Target, an AMED_5909 family protein from Actinokineospora: MTKQRTTKLPALAVGTGKDEIATLAQAHDALTRVRPSSGASAAQWEAFHRLAAQVYEAVSDVDRGHHHEARGYWAVRERRRAEHIAATGEVPSSSWEASW

Starting antibody Fv, heavy and light variable domains: VH: QVQLVQSGSEVKKPGASVKVSCKASGYNFEFHAISWVRQAPGQGLEWMGWILPTIGLTKYGNNLQGRVTVTTDTSTATAYMEVRSLTSDDTAVYYCARVNYANSGGGLDVWGQGTLVTVSS VL: DVVMTQSPLSLPVTLGQPASISCRSSQSYVDYNGNTYFNWFQQRPGQSPRRLIYKVSNRASGVPDRFSGSGSGTTFTLKISRVEAEDVGIYYCMQELGSRFTFGQGTKVEIK

The two are predicted to dock like this:
């Protein structure tokens, strides 16, 4: 049975449950595991960075000790990367390098 | 309870296509990738590819040379795997399995029951 | 490409005795947080694979504590401290690296 989700934007499973991402460190790990390959399309990279921003926003509400870092730094950084790709159609090399 | 239920067995002729379904329940389907793994008779496990439903991102194994397409229908919480241009070497049991991104769940944590696809001339 | 090599491929065991399966990866990987996504699966006759161990040494839910995993770098081990009749089946190692999954060849465990 599929549970209804009420979030406005898609995210990986963030929360306090057993199968959910609950910390900033777990968010970093999860996003690394779903990161596109370097040859992926600009559309795929933009979608990934928007997903990443959503995940960091969601985890900031669960991992309260890292609220500022998750929301103010990581979510913002990912959103800026998505917006850059959307505006230019180009994926900078920084998108495929982990810097967490 | 998290569960993956696959479509029934198939018998196909060489050159045909097969599409196997995998219906998920007990979790939010969009937030976990579904991976596909096959096992030829008497052989080991071979990873075919995965799809992350949230953004439609896919990655494929090297062995099937563009003959495999994985898709999802989020409205029915169902993943699909299609193999085109079948040969007898594609005879296998095909499994779907959930990819878990939380620390406690890592790897392919829930598996479907498997779907036997037989390709006979 | 990652290559996973299991040893032995066939493992006859005596009930109540320990058993050990080795897996060697052609590549090592440790992520930013120190995690290695190395897993062990059990496939009983006629059944789907079942996850036993994830992230090297963590037992999956419902897996008896007689199963343990260890290793680092390129070499990993699954141990069964006391083999029971229900442990018959094929065991696979698997590594997730570069968002790809690679299985070992499998080790068939059977009772002598």
């Amino acid at each position: 049975m599929t549970k209804q989700r009420t979030t406005k934007l898609p995210a990986l499973a963030v929360g306090t449950g057993k199968d959910e991402i609950a910390t900033l460190a777990q968010a970093h790990d999860a996003l690394t595991r779903v990161r596109p390959s370097s040859g992926a399309s600009a559309a795929q990279w933009e979608a990934f960075h928007r997903l990443a921003a959503q995940v960091y926003e969601a985890v900031s509400d669960v991992d309260r000790g890292h609220h500022h870092e998750a929301r103010g730094y990581w979510a913002v950084r990912e959103r800026r990367r998505a917006e850059h790709i959307a505006a230019t159609g180009e994926v900078p090399s920084s998108s495929w390098e982990a810097s967490w | 309870q998290v569960q993956l239920v696959q479509s029934g067995s198939e018998v196909k002729k060489p050159g045909a296509s097969v599409k196997v379904s995998c219906k998920a329940s007990g979790y939010n389907f969009e937030f976990h990738a579904i991976s596909w793994v096959r096992q030829a008779p008497g052989q080991g496990l071979e990873w075919m590819g995965w799809i992350l439903p949230t953004i439609g991102l896919t990655k494929y194994g090297n062995n099937l040379q563009g003959r495999v397409t994985v898709t999802t229908d989020t409205s029915t919480a169902t993943a699909y795997m299609e193999v085109r241009s079948l040969t007898s070497d594609d005879t296998a049991v095909y499994y779907c399995a959930r990819v878990n991104y939380a620390n406690s769940g890592g790897g392919l944590d829930v598996w479907g029951q498997g779907t036997l696809v037989t390709v006979s001339s | 490409d990652v290559v996973m090599t299991q040893s032995p491929l066939s493992l006859p065991v005596t009930l109540g005795q320990p058993a050990s399966i080795s897996c060697r990866s052609s590549q090592s990987y440790v992520d930013y947080n120190g995690n290695t996504y190395f897993n062990w699966f059990q496939q009983r006759p006629g059944q789907s694979p079942r996850r036993l161990i994830y992230k090297v040494s963590n037992r999956a839910s419902g897996v008896p504590d007689r199963f343990s995993g260890s290793g680092s770098g390129t070499t990993f081990t699954l141990k069964i401290s006391r083999v029971e009749a229900e442990d018959v089946g094929i065991y696979y190692c698997m590594q997730e690296l570069g968002s790809r999954f690679t299985f070992g060849q499998g080790t068939k465990v059977e009772i002598k």

The site combines a helical surface of the target, including Ala25, Asp29, Arg33, Val34 and Leu51, with loops carrying Leu12, Asp19 and Pro36. In the starting design, heavy CDR-H1 and CDR-H2 cover mostly nonpolar residues, CDR-H3 reaches from target Asp19 to Val34, and the light chain faces target Asp29 and Arg33. Numbering is sequential along each chain, and antibody residues are marked heavy or light.

All structures and binding effects described here are computed, and none has been measured. Each candidate is made from and compared with the current lead, which is initially the starting design.

## Candidate 1

Light N33Y ranks worse and is dropped. Light Asn33, in CDR-L1, packs against target Ala25 and Asp29, hydrogen-bonding to the backbone of the former and to the latter. The tyrosine variant cannot be placed reliably, but a bulky ring probably fits poorly so close to the helix.

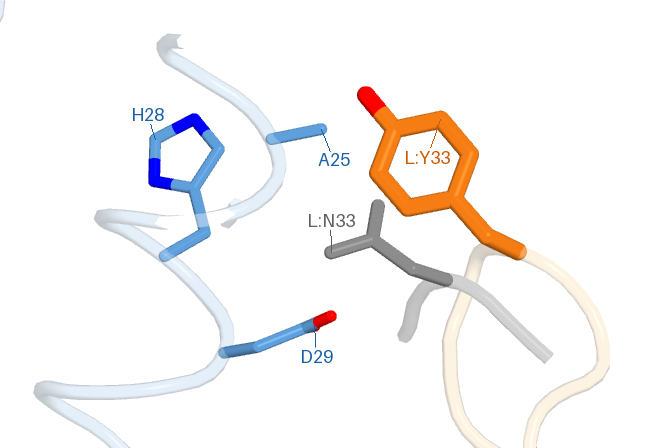
Light N33Y is overlaid on the earlier pose near target Ala25, His28 and Asp29, with the old side chain gray, the new one orange and target residues blue. In every panel, a dashed line is a polar contact in that particular model; the text follows the consensus of the predictions, so the two can differ.

## Candidate 2

Light L97V is predicted to be beneficial and becomes the current lead. Neither leucine nor valine makes a lasting target contact at this CDR-L3 position, so contacts do not explain the gain. The shorter, branched side chain may act indirectly on the loop, whose light Glu96 and Ser99 both engage target Arg33.

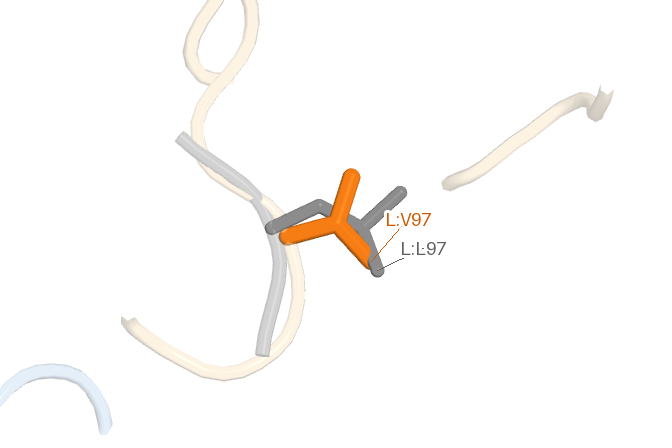
Light L97V is shown with no target residue near enough to draw.

## Candidate 3

Heavy G105W with light Y37V ranks worse and is not kept. Heavy Gly105 in CDR-H3 has no persistent target contact, whereas light Tyr37 packs against target Arg33. The variant's binding mode is uncertain. Valine may withdraw support from the arginine, or tryptophan may crowd the loop.

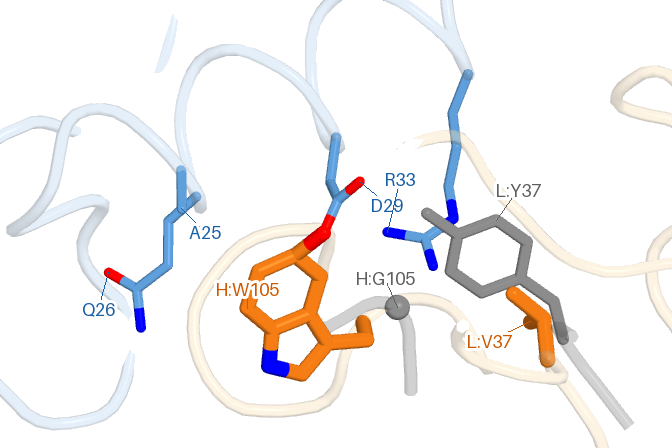
Heavy G105W and light Y37V are shown with target Ala25, Gln26, Asp29 and Arg33.

## Candidate 4

Heavy E30N with heavy L57Y is predicted to be strongly deleterious, and the lead stands. In the lead, heavy Glu30 in CDR-H1 only grazes target Pro10, and heavy Leu57 in CDR-H2 rests on target Pro36. No dependable pose emerges for the variant. Tyrosine may be too large beside the proline, although the loss of the glutamate could also contribute.

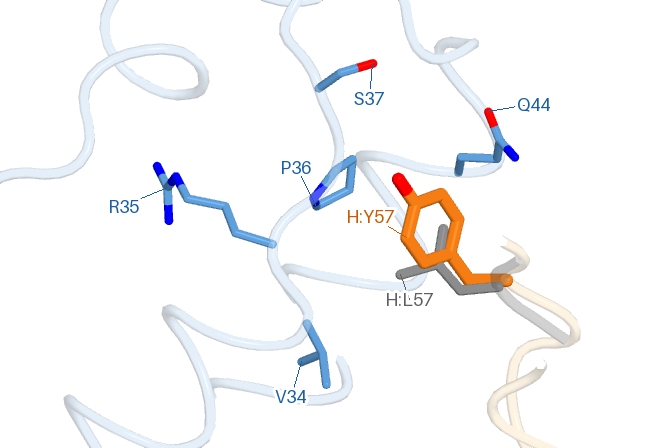
Heavy L57Y is shown beside target Val34, Arg35, Pro36, Ser37 and Gln44.

## Candidate 5

For heavy E30V with light S99D, predicted affinity is much lower, and both are discarded. Heavy Glu30 is peripheral, but light Ser99 hydrogen-bonds to the backbone of target Arg33. The new contacts are unresolved. Aspartate cannot donate a hydrogen bond as a hydroxyl does, which offers one explanation, though this pair also shares the loss of heavy Glu30 with candidate 4.

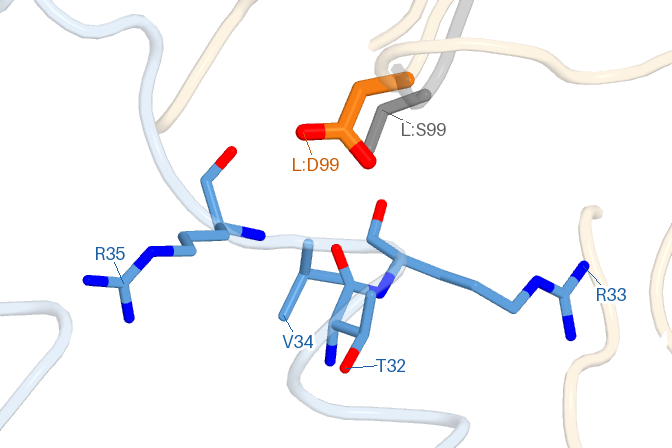
Light S99D is superposed on the earlier pose beside target Thr32, Arg33, Val34 and Arg35.

## Candidate 6

Heavy L52Q with heavy K59R ranks far worse and is set aside. In CDR-H2, heavy Leu52 packs on target Leu12 and Val34, while heavy Lys59 bonds to the backbone of target Arg35 and lies against Ser37. The variant has no trustworthy pose. A polar amide is a plausible mismatch for the nonpolar patch, and arginine may not reproduce the lysine's geometry despite keeping its charge.

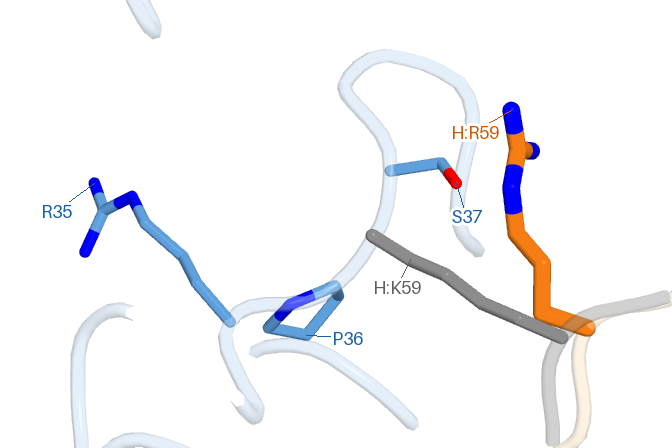
Heavy K59R is overlaid on the earlier pose near target Arg35, Pro36 and Ser37.

## Candidate 7

Heavy L52F with heavy V99F is expected to hurt, so the lead is unchanged. Heavy Leu52 already meets target Leu12 and Val34, and heavy Val99 in CDR-H3 just brushes target Arg33. Both positions stay hydrophobic, yet the complex is not modelled with confidence. One or both rings may exceed the available space.

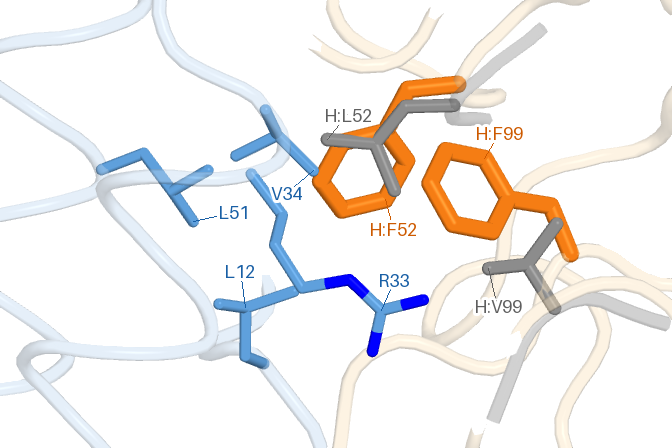
Heavy L52F and V99F are shown with target Leu12, Arg33, Val34 and Leu51.

## Candidate 8

Heavy G105R ranks worse and is rejected. The glycine has no steady contact to lose, and the arginine variant's placement is uncertain. Added bulk or reduced flexibility may disturb CDR-H3, and a positive charge may sit poorly near target Lys18 and Arg33.

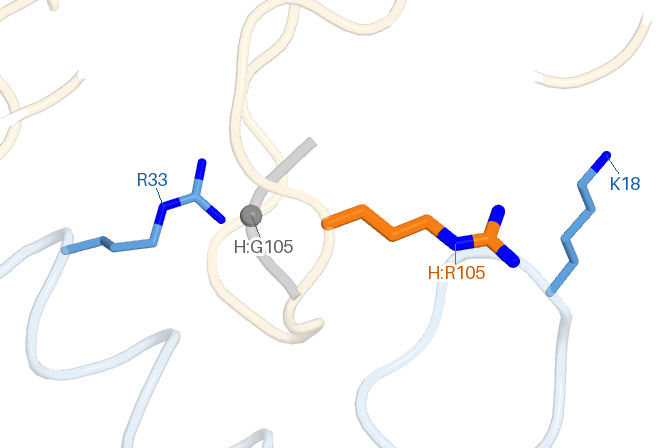
Heavy G105R is superposed on the earlier pose near target Lys18 and Arg33.

## Candidate 9

Heavy G105Y is predicted to destabilize the complex and is not retained. Like glycine, the tyrosine forms no lasting target contact. A potentially repulsive approach of heavy Asp109 to target Asp19 disappears, so the contacts do not account for the result. Since both arginine and tyrosine rank worse here, size or backbone freedom is a likelier common cause than charge.

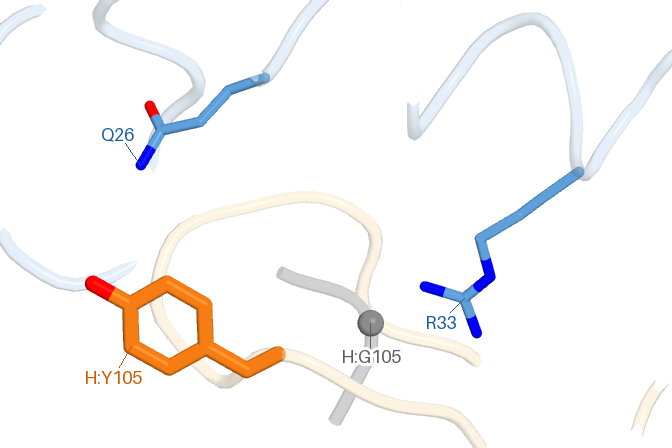
Heavy G105Y is shown with target Gln26 and Arg33.

## Candidate 10

Light Y32D ranks far worse, leaving the lead in place. Light Tyr32 in CDR-L1 packs on target Ser99 and Trp100 at the C-terminus and hydrogen-bonds to the tryptophan's backbone. The variant cannot be positioned with confidence. Aspartate removes the aromatic surface and adds a negative charge next to light Asp31, which starts out close to target Asp29, and either effect could be costly.

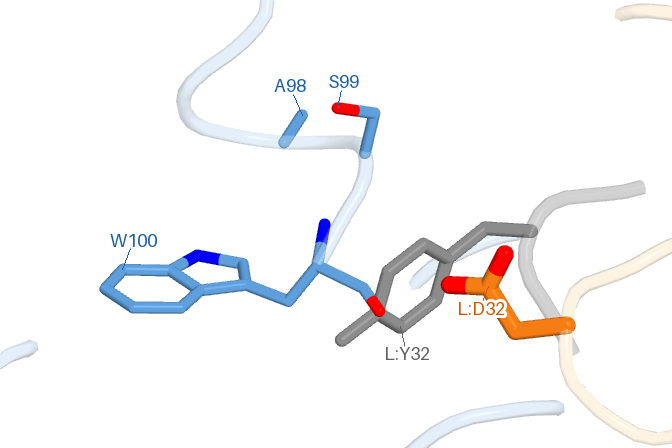
Light Y32D is overlaid on the earlier pose beside target Ala98, Ser99 and Trp100.

## Candidate 11

Heavy T54M with heavy N100D is expected to hurt substantially, and neither is carried forward. Heavy Thr54 in CDR-H2 packs on target Pro10. Heavy Asn100 in CDR-H3 hydrogen-bonds to target Asp19 and, through its backbone, to Arg33. With no reliable new pose, a reasonable inference is that aspartate replaces a donor with a charge that repels target Asp19. The longer methionine may also contribute.

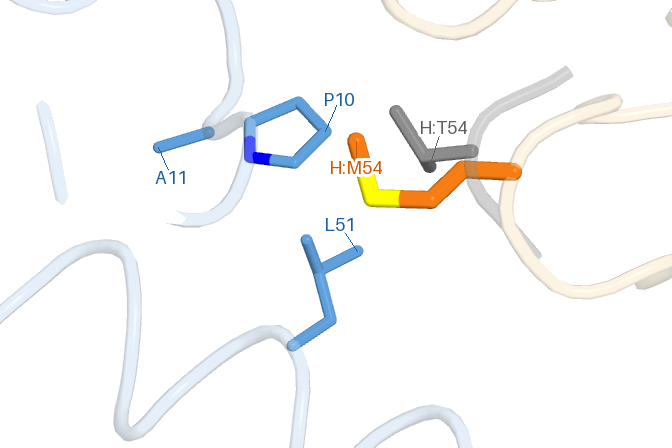
Heavy T54M is shown near target Pro10, Ala11 and Leu51.

## Candidate 12

Light N33S is predicted to stabilize the complex and joins light L97V in the current lead. The asparagine packs on target Asp29 and hydrogen-bonds to it. Serine bonds to that aspartate through both its side chain and its backbone, and neighboring light Asp31 now packs against it too. Together with the tyrosine result, this suggests that a small donor lets CDR-L1 settle closer to the helix.

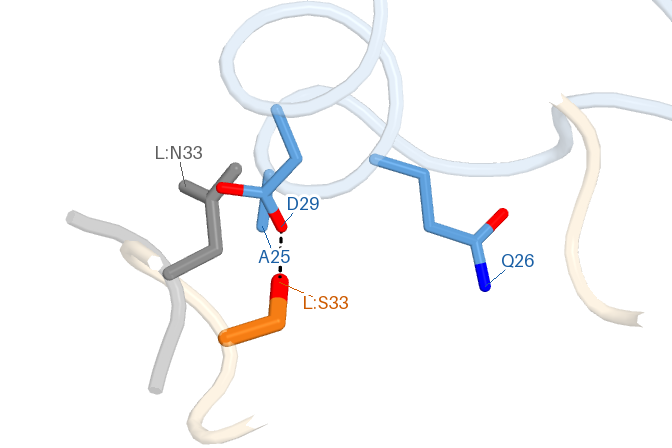
Light N33S is shown with target Ala25, Gln26 and Asp29, with the old binder superposed on the new pose.

## Candidate 13

Heavy L57N with heavy S104I ranks better, and both enter the lead. Heavy Asn57 keeps the leucine's packing on target Pro36 and adds a hydrogen bond to the backbone of target Val34. In CDR-H3, heavy Ser104 only skims target Lys18 and Asp19, whereas isoleucine packs on Asp19 and Gln26 and forms a backbone-to-backbone bond with Asp19.

The pose also shifts. Heavy Ile55 and Gly56 engage target Gln44, and heavy Ala102 pairs its backbone with that of target Ala13. Heavy Phe31 leaves target Leu12 and Ala13, and heavy Leu52 also leaves Leu12. The new contacts appear to outweigh those lost, but the gain cannot be assigned to either mutation alone.

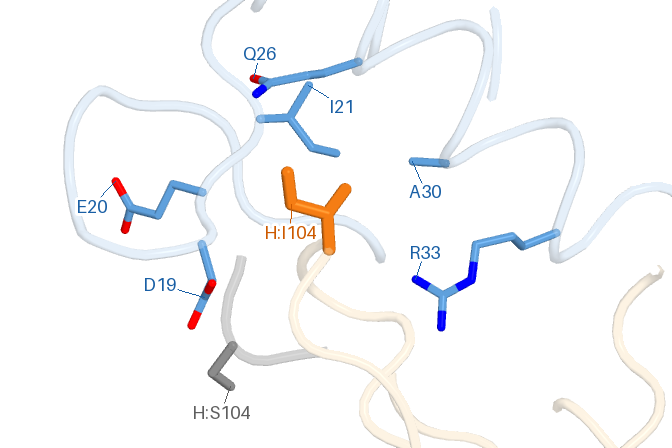
Heavy S104I is shown among target Asp19, Glu20, Ile21, Gln26, Ala30 and Arg33, with the old binder overlaid on the new pose.

## Candidate 14

Heavy F31D with heavy N57Q gives much lower predicted affinity, and the pair is dropped. Heavy Phe31 in CDR-H1 packs on target Pro10 and Ala11, which aspartate hardly reaches. Heavy Gln57 retains the asparagine's contacts and adds a bond to the backbone of target Arg35. Elsewhere, packing is lost between heavy Ile55 and target Gln44, light Ser33 and target Gln26, and light Tyr54 and target Asp19. Removing the aromatic ring is the more evident liability, although the longer glutamine could also displace the antibody.

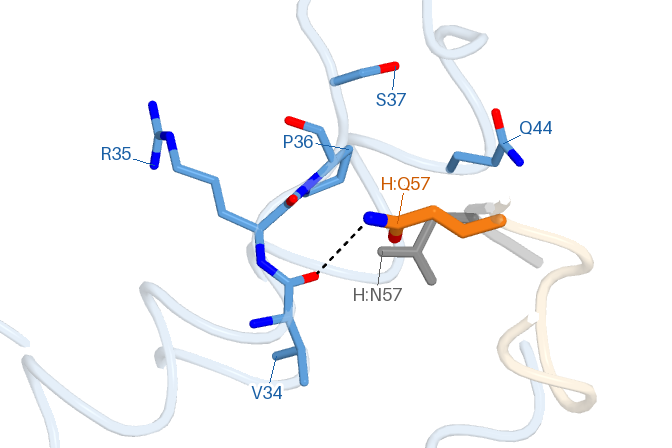
Heavy N57Q is shown beside target Val34, Arg35, Pro36, Ser37 and Gln44.

## Candidate 15

Heavy L52Y with light S99G ranks far worse and is not adopted. Tyrosine packs on target Val34 as leucine does, but glycine loses the serine's bond to the backbone of target Arg33. Heavy Trp50 gains contact with target Val34, and the heavy Gly105 backbone bonds to Arg33. However, heavy Ile55 leaves target Gln44, and light Ser33 loses its bond to target Ala25 and its packing on Gln26. Either the missing hydroxyl or the larger ring could unsettle the interface.

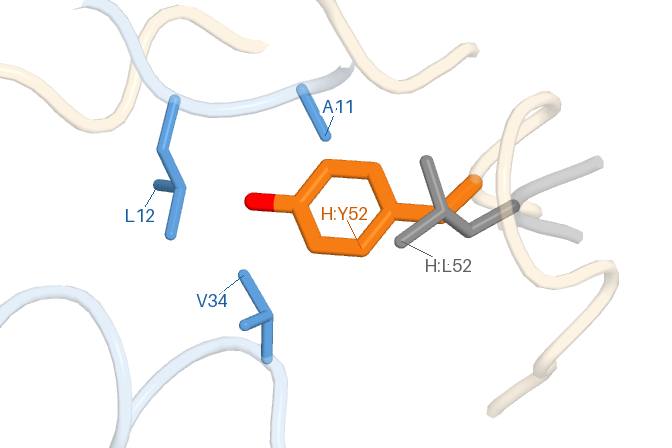
Heavy L52Y is shown with target Ala11, Leu12 and Val34.

## Candidate 16

Heavy A102P with heavy N103T is expected to help and becomes the current lead. Heavy Ala102 forms a backbone bond with target Ala13, whereas proline, which has no backbone NH, packs on target Val34 and Leu51. Heavy Asn103 lies against target Asp19, while threonine bonds through its backbone to target Arg33.

Heavy Thr54 also gains packing on target Leu51, and the heavy Gly105 backbone bonds to Arg33, though heavy Ile104 loses its backbone bond to Asp19. The pair appears to move CDR-H3 contacts from the target's loop toward its helices, with the individual contributions unresolved.

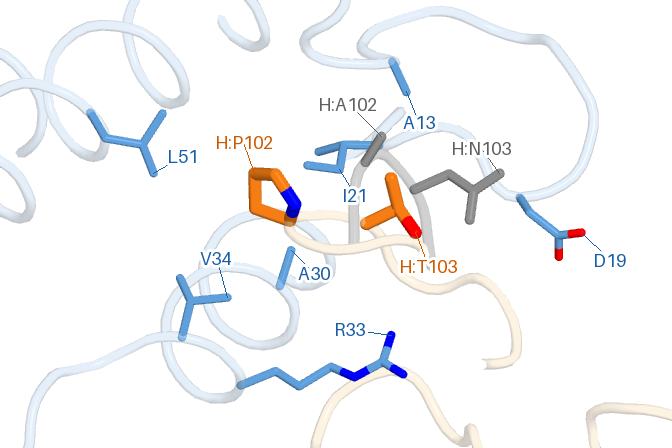
Heavy A102P and N103T are shown with target Ala13, Asp19, Ile21, Ala30, Arg33, Val34 and Leu51.

## Final design and site preferences

The best design overall is candidate 16, which carries light N33S and L97V and heavy L57N, A102P, N103T and S104I. It ranks far better than the starting design, and its interface is predicted with confidence.

Final sequence: VH: QVQLVQSGSEVKKPGASVKVSCKASGYNFEFHAISWVRQAPGQGLEWMGWILPTIGNTKYGNNLQGRVTVTTDTSTATAYMEVRSLTSDDTAVYYCARVNYPTIGGGLDVWGQGTLVTVSS VL: DVVMTQSPLSLPVTLGQPASISCRSSQSYVDYSGNTYFNWFQQRPGQSPRRLIYKVSNRASGVPDRFSGSGSGTTFTLKISRVEAEDVGIYYCMQEVGSRFTFGQGTKVEIK

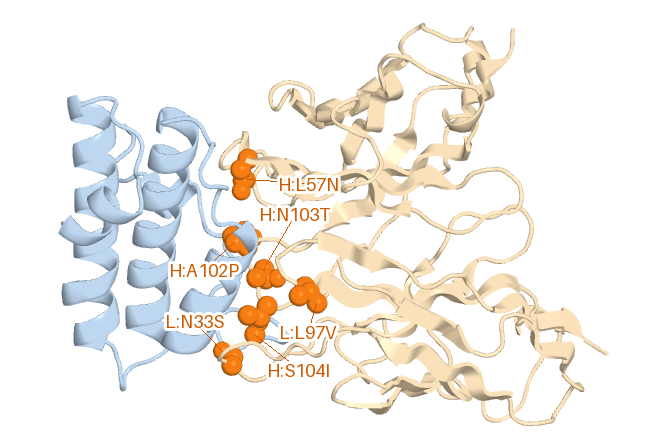
The final complex is shown with the target pale blue, the binder pale orange and side chains that differ from the start as orange spheres.

The predictions favor compact, largely nonpolar side chains around target Val34 and Leu51, supplied by heavy Leu52, Thr54, Ile55 and Pro102, with heavy Tyr101 spanning Val34 and Arg33. At the edges, heavy Phe31 covers target Leu9, Ala11 and Leu12, and heavy Asn57 offers a short amide to the Val34 backbone.

Target Arg33 is the polar center. It forms a salt bridge with light Glu96, packs against light Tyr37, and hydrogen-bonds with light Ser99 and the backbones of heavy Thr103 and Gly105. Target Asp29 is best met by a small donor at light 33, beside the aromatic light Tyr32. Target Asp19 pairs with light Tyr54 and Lys55, while heavy Ile104 packs on it and on Gln26. Away from direct contact, valine is preferred to leucine at light 97.

The clearest changes to avoid are large side chains at heavy 105, tyrosine at light 33 and aspartate at light 32. Evidence from paired mutations also argues, less firmly, against replacing heavy Glu30, heavy Leu52 or light Ser99, and against aspartate at heavy 31 or 100.